The target is a Pseudomonas response regulator with a CheY-like receiver domain and a helix-turn-helix DNA-binding domain; the sequence may cover only part of the protein. The site lay mostly on helices near the N-terminus and neighboring strands, where acidic side chains accompanied several leucines.

Target sequence: MLDVKVDLTCTELDLFTQVVWRLRHAGGCEEEVRRQILLDVTELLKSDYGASYVYDDRKDISTRCVSLNIDQVKLGEYQAHHHVADCITRKMRAQRQAARVDDVIDRRALEASEHYNEFLKPCGMHYGINVFFFQDGRDIGDLRIWRGADQPPFGVRDVLLLKALTPYFEESLSPVQQTPSLLTRREQAVVEHVAAGCSDKEIARLMGIGFTTVRTHLKNAMHKTGASNRTDLAVRGRPQ

Starting nanobody (VHH): EVQLVESGGGLVQAGGSLRLSCVASGITISRYMLAWYRQPPGNERDWVATIRISRTKYADSVKGRFTVSRDNAKNTLYLQMNSLEPEDTATYYCWDYNHQIWGQGTLVTVSS

Co-folded model of the target and the binder:
């Protein structure tokens, strides 16, 4: 299946790693987690538009929308009226894996549809790639990423990147779960400064504590999190 | 803790130029999606430009006249505004998509 090699730039690796970190260390509410992931994934896939929903199987409808760069009036119309004409979501969800809309839906049929002409096109959404996530058969969220007509269509590389992320979505913490921190308040603050690129000397100055105290907090944070080095700790300490 | 502070606004004649700055603290701008918006007097905020790692986009009304750039060493986002028109008169704001934080704004007045 993966006969195509995928090379990551340093920026792409950082973004991929940031998504994985957010999924393993999710704090705050489920919507905030999905919003941060949308920001990272749209950057990773060089895309301008995105949405994340949780599909309600009983009502056969997309719920709990989080969106990026989608006209809110049009989005409200979709949620209230046009979801009935959505010719994409059920078919894409049935793929059970990341897929390009063009691989599932004929382009001419899409562009002739009410869904495209009343919602997607007015919002600037032309080329789509979707992935739906499941835990024990239950829909736990999705990503619906779109490019405008002035960009190239999604390639196989984009599909492979989303497929690589899928296990982390499906094997990670519940998107709604609030997890208490293992770290003390001071340890968390030190880790956050490390993630921001600060030196131990800068952290000591910023926090108003001694250099030795900073190193103690770092040592404790690495022990508690299982981080093997400062770089690993920096990845784990990224803002939610 | 995330803070955005805009500066560089002022009074300028039509056809003139201004360079706005947005200094960020609590984030490193190279990692975050940032935008410029503007609010004309008595009107809603309008999107002006968005800068990402890989691309920058502009509203049609400013394309070719405005340029967004960043200086990562100074943790600063810039908006270079050329060929200013009276309709560019507005308070200009930075927006951080990740933290959903607005700056305080800087007023630009373009006289005819």
């Amino acid at each position: 299946m993966l006969d195509v090699k995928v090379d990551l730039t340093c920026t792409e690796l950082d973004l991929f790693t940031q998504v994985v970190w957010r999924l393993r260390h999710a704090g705050g509410c489920e919507e905030e987690v999905r919003r941060q992931i949308l920001l990272d994934v749209t950057e990773l896939l060089k895309s301008d538009y995105g949405a994340s929903y949780v599909y309600d199987d009983r009502k056969d409808i997309s719920t709990r929308c989080v969106s990026l760069n989608i006209d809110q009036v049009k989005l409200g119309e979709y949620q209230a009226h046009h979801h009935v004409a959505d010719c994409i979501t059920r078919k894409m969800r049935a793929q059970r894996q990341a897929a390009r809309v063009d691989d599932v839906i004929d382009r001419r049929a899409l562009e002739a549809s009410e869904h495209y002409n009343e919602f997607l096109k007015p919002c600037g959404m032309h080329y789509g790639i979707n992935v739906f996530f499941f835990q024990d058969g239950r829909d736990i969220g999705d990503l619906r990423i779109w490019r405008g007509a002035d960009q190239p269509p999604f390639g196989v590389r984009d599909v492979l990147l989303l497929k690589a992320l899928t296990p982390y979505f499906e094997e990670s913490l519940s998107p709604v779960q609030q997890t208490p921190s293992l770290l003390t308040r001071r340890e968390q603050a030190v880790v956050e400064h490390v993630a921001a690129g600060c030196s131990d000397k800068e952290i000591a100055r910023l926090m108003g504590i001694g250099f030795t105290t900073v190193r103690t907090h770092l040592k404790n944070a690495m022990h508690k999190t299982g981080a093997s080095n400062r770089t690993d700790l920096a990845v784990r300490g990224r803002p939610q | 803790e995330v803070q955005l502070v805009e500066s560089g606004g002022g009074l300028v004649q039509a056809g003139g130029s201004l360079r706005l700055s947005c200094v960020a603290s609590g984030i490193t701008i190279s990692r975050y999606m940032l935008a410029w918006y503007r609010q004309p007097p008595g009107n809603e905020r309008d999107w002006v430009a968005t800068i990402r790692i890989s691309r920058t986009k502009y509203a049609d009304s400013v394309k070719g006249r405005f340029t967004v750039s960043r200086d990562n060493a100074k943790n600063t986002l810039y908006l270079q505004m050329n060929s200013l028109e009276p309709e560019d008169t507005a308070t200009y704001y930075c927006w951080d998509y990740n933290h959903q934080i607005w700056g305080q704004g800087t007023l630009v007045t373009v006289s005819s």

All structures and binding effects here were computed, and none was measured. Numbering is sequential along each chain, not an antibody scheme. Residues belong to the binder unless marked as the target's, and the baseline is the best design so far.

Trial 1 made p.Arg52Gly in CDR2, where the arginine formed a salt bridge with target Glu43 and hydrogen bonds to target Thr42 and the backbone of target Leu39 and Ser47. Predicted affinity was higher, and this became the baseline. Glycine only grazed target Glu43, so arginine's polar contacts may not have repaid the cost of desolvating and confining it.

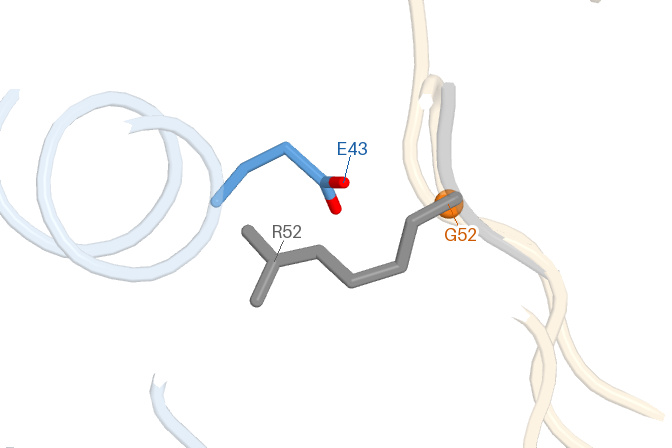
p.Arg52Gly near target Glu43, with the old side chain gray, the new residue orange and target residues blue. Throughout, dashed lines are the polar contacts of just the one model drawn; only those that persist from model to model count as bonds in the text.

Trial 2 introduced p.Ser54Ala at a CDR2 serine that hydrogen-bonded to target Glu43 through side chain and backbone. The calculation favored it, and it was kept. In a shifted pose, alanine retained the backbone bond and rested against the glutamate, suggesting the hydroxyl was dispensable.

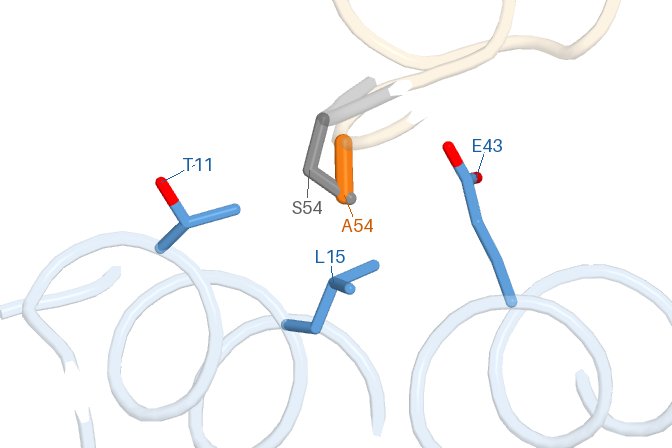
p.Ser54Ala beside target Thr11, Leu15 and Glu43.

Trial 3 tested p.Asn98Ile in CDR3, where asparagine hydrogen-bonded to target Gln36 and touched target Leu39. Predicted affinity was about unchanged, so the baseline stayed. The pose moved, and isoleucine lay against target Glu32 and Gln36 with a backbone bond to target Arg35, perhaps an even exchange of polar contact for packing.

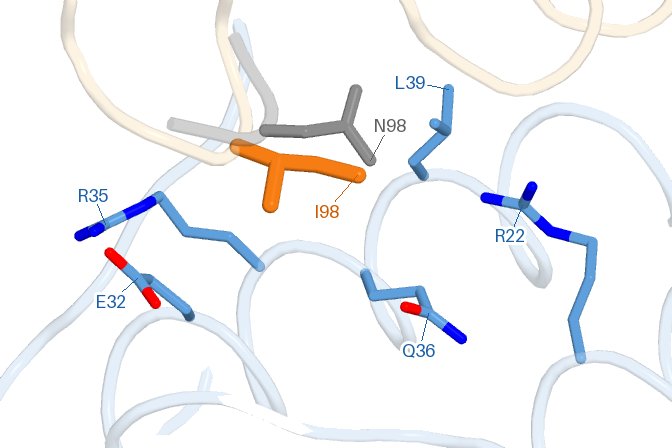
p.Asn98Ile with target Glu32, Arg35, Gln36 and Leu39.

Trial 4 made p.Tyr32Glu at a CDR1 tyrosine that only brushed target Arg22 and Gln36. The variant was predicted to bind far more weakly and was dropped. Glutamate hardly reached target Gln36, the pose shifted, and Arg31 lost its backbone bond to target Arg22. Such sparse contacts do not readily explain so large a penalty.

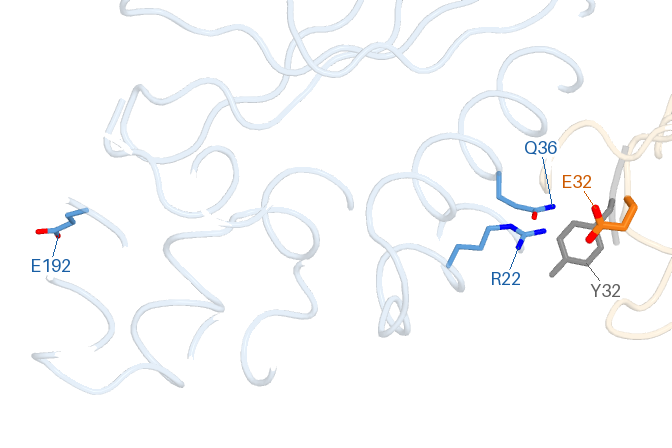
p.Tyr32Glu near target Arg22, Gln36 and Glu192.

Trial 5 combined p.Met33Leu, p.Gly52Met and p.Asn98Ile. Met33 in CDR1 had touched target Leu39, Gly52 had skimmed target Glu43, and Asn98 had bonded to target Gln36. The combination outperformed in silico and became the baseline. With the binder repositioned, Leu33 contacted target Leu39 and Leu68, Met52 met target Glu43, and Ile98 spanned target Glu32, Arg35 and Gln36. Tyr97 also gained contact with target Arg35. Broader nonpolar packing plausibly helped, though no mutation could be singled out.

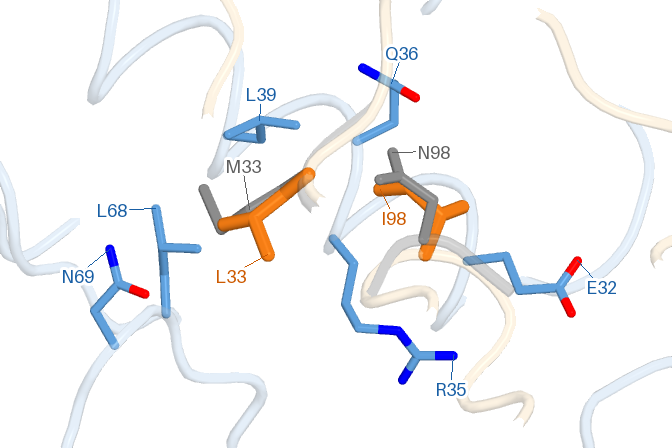
p.Asn98Ile and p.Met33Leu among target Glu32, Arg35, Gln36, Leu39 and Leu68.

Trial 6 brought together p.Ile29Leu and p.Leu34Met, at CDR1 residues without steady target contact, and p.Met52Arg, at the methionine lying against target Glu43. This poorer predicted binder was set aside. Arg52 regained its salt bridge, but the pose shifted, breaking Arg31's bridge to target Asp14 and Ile53's backbone bond to target Glu43. Arginine may again have fitted poorly, although the CDR1 changes could have contributed.

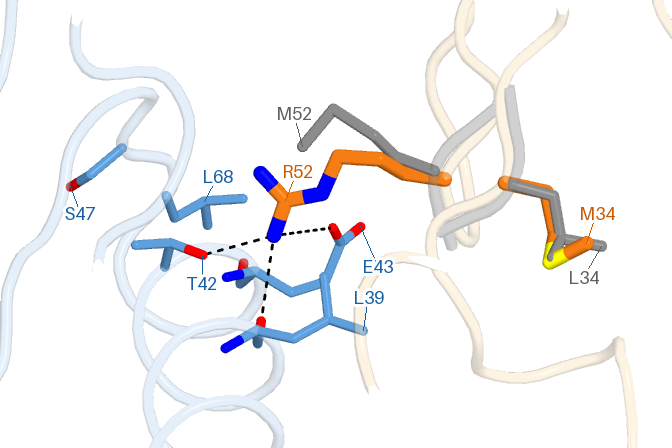
p.Met52Arg and p.Leu34Met with target Leu39, Thr42, Glu43 and Ser47.

Trial 7 made p.Arg31Pro, p.Ala54Met and p.Tyr97Asp. Arg31 had paired with target Asp14, Ala54's backbone with target Glu43, and Tyr97 in CDR3 had lain against target Arg35, Ser67 and Leu68. The calculation strongly disfavored the set, which was discarded. No reliable pose emerged, so new contacts were unknown. Removing both a salt bridge and a well-packed ring may have been too costly.

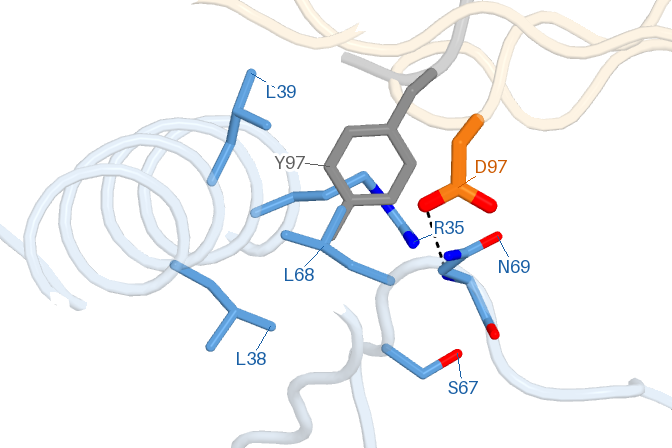
p.Tyr97Asp with target Arg35, Leu39, Ser67 and Leu68.

Trial 8 tested p.Ile53Gly in CDR2, where isoleucine held target Glu43 by packing and a backbone hydrogen bond. Predicted affinity was lower, and the baseline stood. Glycine made no lasting contact, probably because it removed the packing surface and loosened the loop.

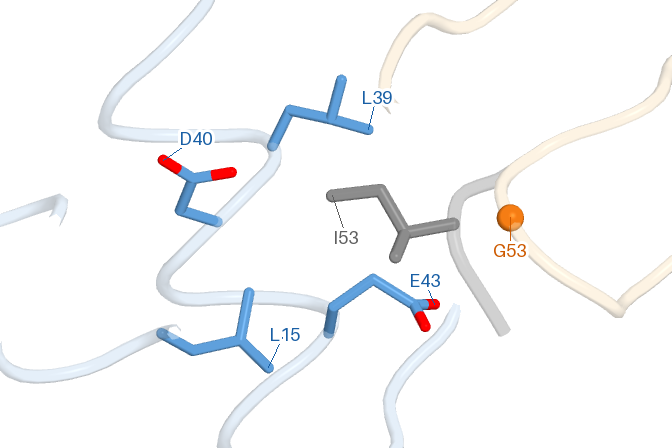
p.Ile53Gly near target Leu15, Leu39, Asp40 and Glu43.

Trial 9 combined p.Tyr32Glu, p.Ile53Arg and p.His99Ser. Tyr32 had grazed target Gln36 and Leu39, Ile53 had held target Glu43, and His99 in CDR3 had touched target Glu32. The design was predicted to bind more tightly and became the baseline. Arg53 bridged target Asp14 and Glu43, packed against target Leu15 and kept the backbone bond, while the binder's Glu32 and Ser99 hardly met the target. A long cation between two carboxylates is an attractive explanation, but it was not tested alone. The damage from p.Tyr32Glu in trial 4 was apparently offset or depended on context.

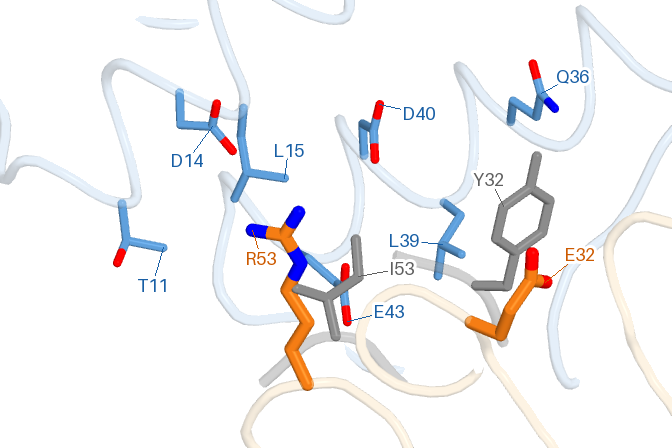
p.Ile53Arg and p.Tyr32Glu with target Asp14, Leu15, Leu39 and Glu43.

Trial 10 made p.Met52Ala, p.Arg53His and p.Tyr97Phe. Met52 had touched target Glu43, Arg53 had bridged target Asp14 and Glu43, and Tyr97 had hydrogen-bonded to the backbone of target Ser67. Predicted affinity was much lower, and none was kept. In an altered pose, alanine barely reached the target, histidine hydrogen-bonded to target Glu43 without either salt bridge, and phenylalanine kept most of the ring packing but lost the bond to target Ser67. Arg31 also left target Asp14. The polar losses probably added up.

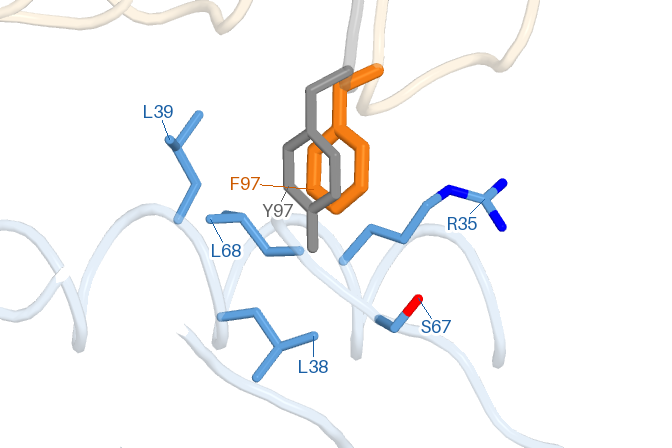
p.Tyr97Phe against target Arg35, Leu39, Ser67 and Leu68.

Trial 11 introduced p.Gln100Asn, shortening a CDR3 side chain that rested on target Arg35. It underperformed badly in silico and was dropped. Asparagine still touched that arginine, but Arg53 lost its bridge to target Asp14 and its backbone bond to target Glu43. Why one missing methylene should disturb CDR2 was unclear.

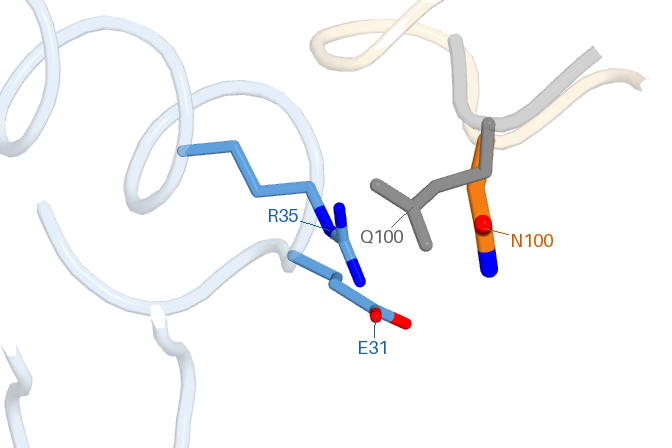
p.Gln100Asn beside target Glu31 and Arg35.

Trial 12 combined p.Leu33Ile, p.Thr50Leu and p.Ile98Thr. Leu33 had contacted target Leu39 and Leu68, Thr50 in CDR2 had skimmed target Asn69, and Ile98 had covered target Glu32, Arg35 and Gln36. The result was a far poorer predicted binder and was not retained. Positions 33 and 50 kept their partners, but Thr98 packed only against target Gln36. Arg53's bridge to target Asp14 and Tyr97's backbone bond to target Arg35 disappeared, suggesting that small shape changes had unsettled the wider interface.

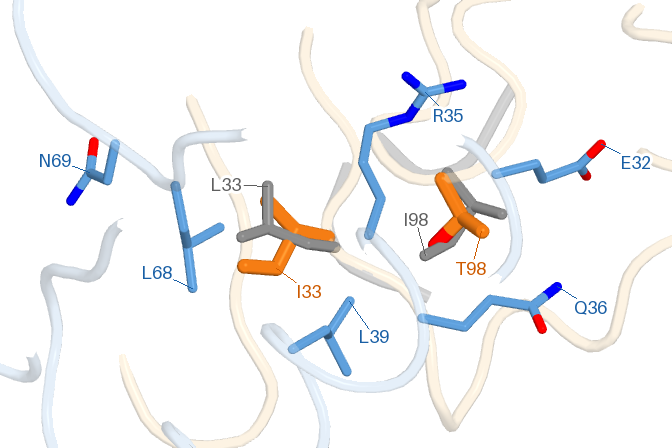
p.Ile98Thr and p.Leu33Ile with target Glu32, Arg35, Gln36, Leu39 and Leu68.

Trial 13 made p.Leu33Tyr, p.Arg55Ser and p.Tyr97Pro. Leu33 and Tyr97 had shared target Leu39 and Leu68, while Arg55 in CDR2 had paired with target Asp48. The calculation heavily disfavored this variant, leaving the baseline in place. The binder shifted, with Tyr33 bonding to target Asp40, Ser55 bonding to target Glu43, and Pro97 touching only target Leu39. The new bonds presumably could not replace the lost packing and the salt bridges from Arg55 and, to target Glu43, from Arg53.

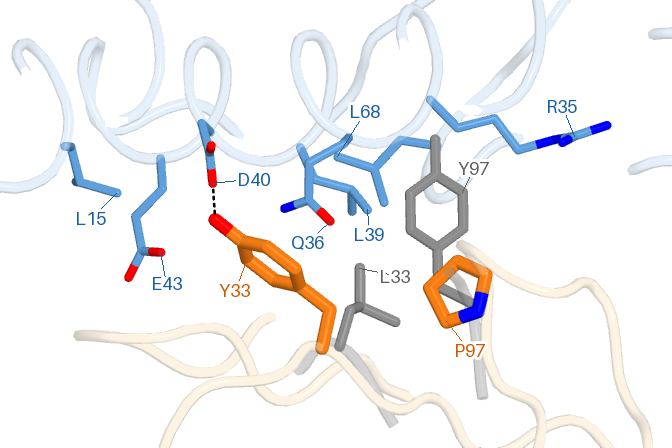
p.Tyr97Pro and p.Leu33Tyr near target Arg35, Leu39, Asp40 and Leu68.

Trial 14 tested p.Arg53Asn, p.Tyr97Asn and p.Gln100Glu. Arg53 had bridged target Asp14 and Glu43, and the other two had leaned on target Arg35. Predicted affinity was far lower, and the set was discarded. The model found no dependable pose, plausibly because two major anchors had gone at once.

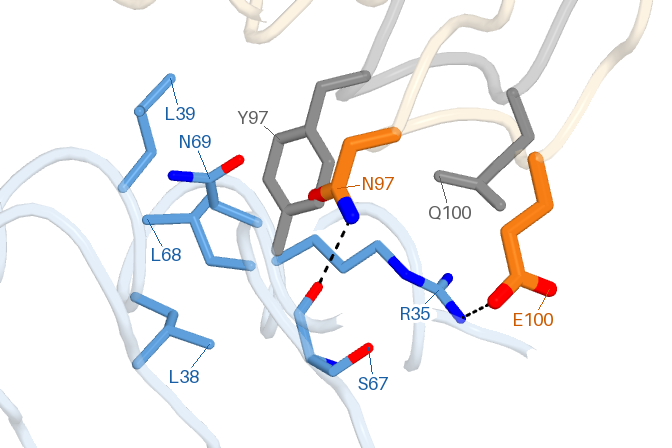
p.Tyr97Asn and p.Gln100Glu with target Arg35, Leu39, Ser67 and Leu68.

Trial 15 combined p.Met52Arg, p.Arg53Leu and p.Arg55Ser. Met52 had touched target Glu43, and the arginines had paired with target Asp14, Glu43 and Asp48. The variant was predicted to bind more weakly and was dropped. In a shifted pose, Arg52 hydrogen-bonded to target Leu39 and Thr42 without a salt bridge, Leu53 merely touched target Glu43, and Ser55 had no steady partner. Positive charge at 52 seemed a poor substitute for charge at 53 and 55.

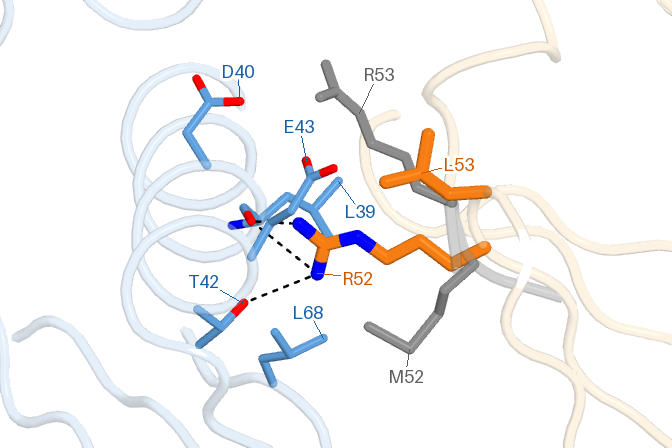
p.Met52Arg and p.Arg53Leu near target Leu39, Thr42 and Glu43.

Trial 16 made p.Arg55Gln, at the arginine that paired with target Asp48 and lay against target Gln151. It underperformed in silico and was not kept. Glutamine bonded to the backbone of target Ser47 instead, suggesting that a neutral hydrogen bond was worth less here than the ion pair.

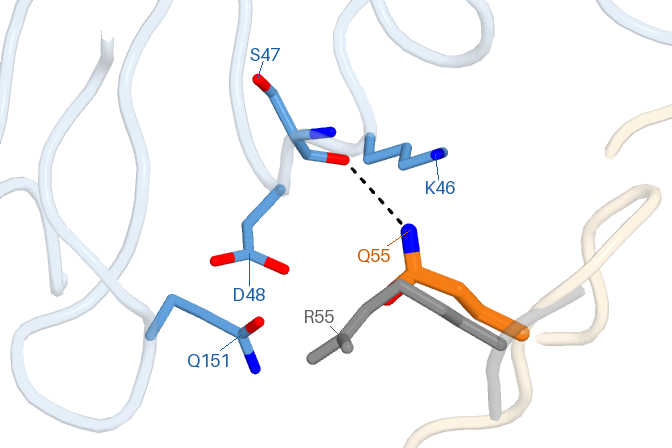
p.Arg55Gln with target Ser47, Asp48 and Gln151.

Trial 17 tested p.Ile98Asn, at the isoleucine covering target Glu32, Arg35 and Gln36. Predicted affinity was lower, so isoleucine stayed. Asparagine kept the backbone bond to target Arg35 but packed only against target Gln36. Since the two residues tied in trial 3, isoleucine's advantage probably depended on the surrounding mutations.

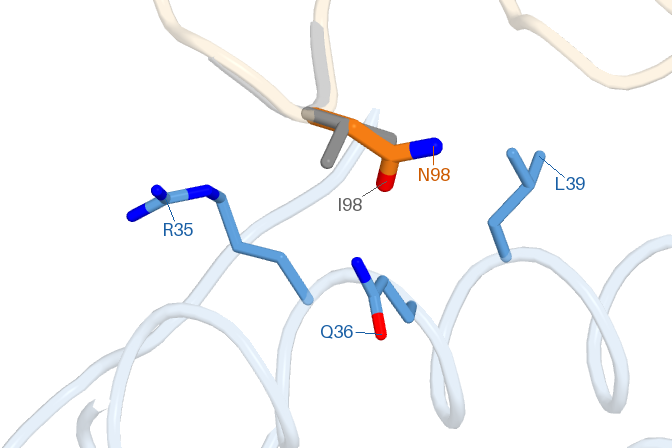
p.Ile98Asn beside target Arg35, Gln36 and Leu39.

The best design came from trial 9 and carried p.Tyr32Glu, p.Met33Leu, p.Arg52Met, p.Ile53Arg, p.Ser54Ala, p.Asn98Ile and p.His99Ser. It was a far better predicted binder than the start, with a confidently modelled interface.

Final nanobody: EVQLVESGGGLVQAGGSLRLSCVASGITISRELLAWYRQPPGNERDWVATIMRARTKYADSVKGRFTVSRDNAKNTLYLQMNSLEPEDTATYYCWDYISQIWGQGTLVTVSS

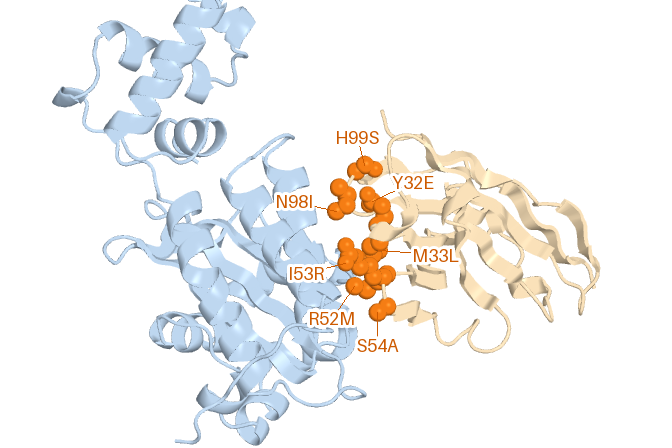
The final complex, with the target pale blue, the binder pale orange and side chains differing from the start as orange spheres.

For this target, the predictions favored well-placed positive charges: Arg31 at target Asp14, Arg53 between target Asp14 and Glu43, and Arg55 and Lys57 at target Asp48. Beside them they favored nonpolar packing, with Leu33 on target Leu39 and Leu68, Ile98 along the target helix bearing Arg35, and alanine at 54. Tyr97 appeared central, although it was only changed alongside other residues, and Lys57 was never varied. The calculations preferred an uncharged residue at 52 and glutamine over asparagine at 100. They argued against arginine at 52 despite its many contacts, glycine at 53, losing the charge at 55, and assuming that a mutation behaves alike in every background.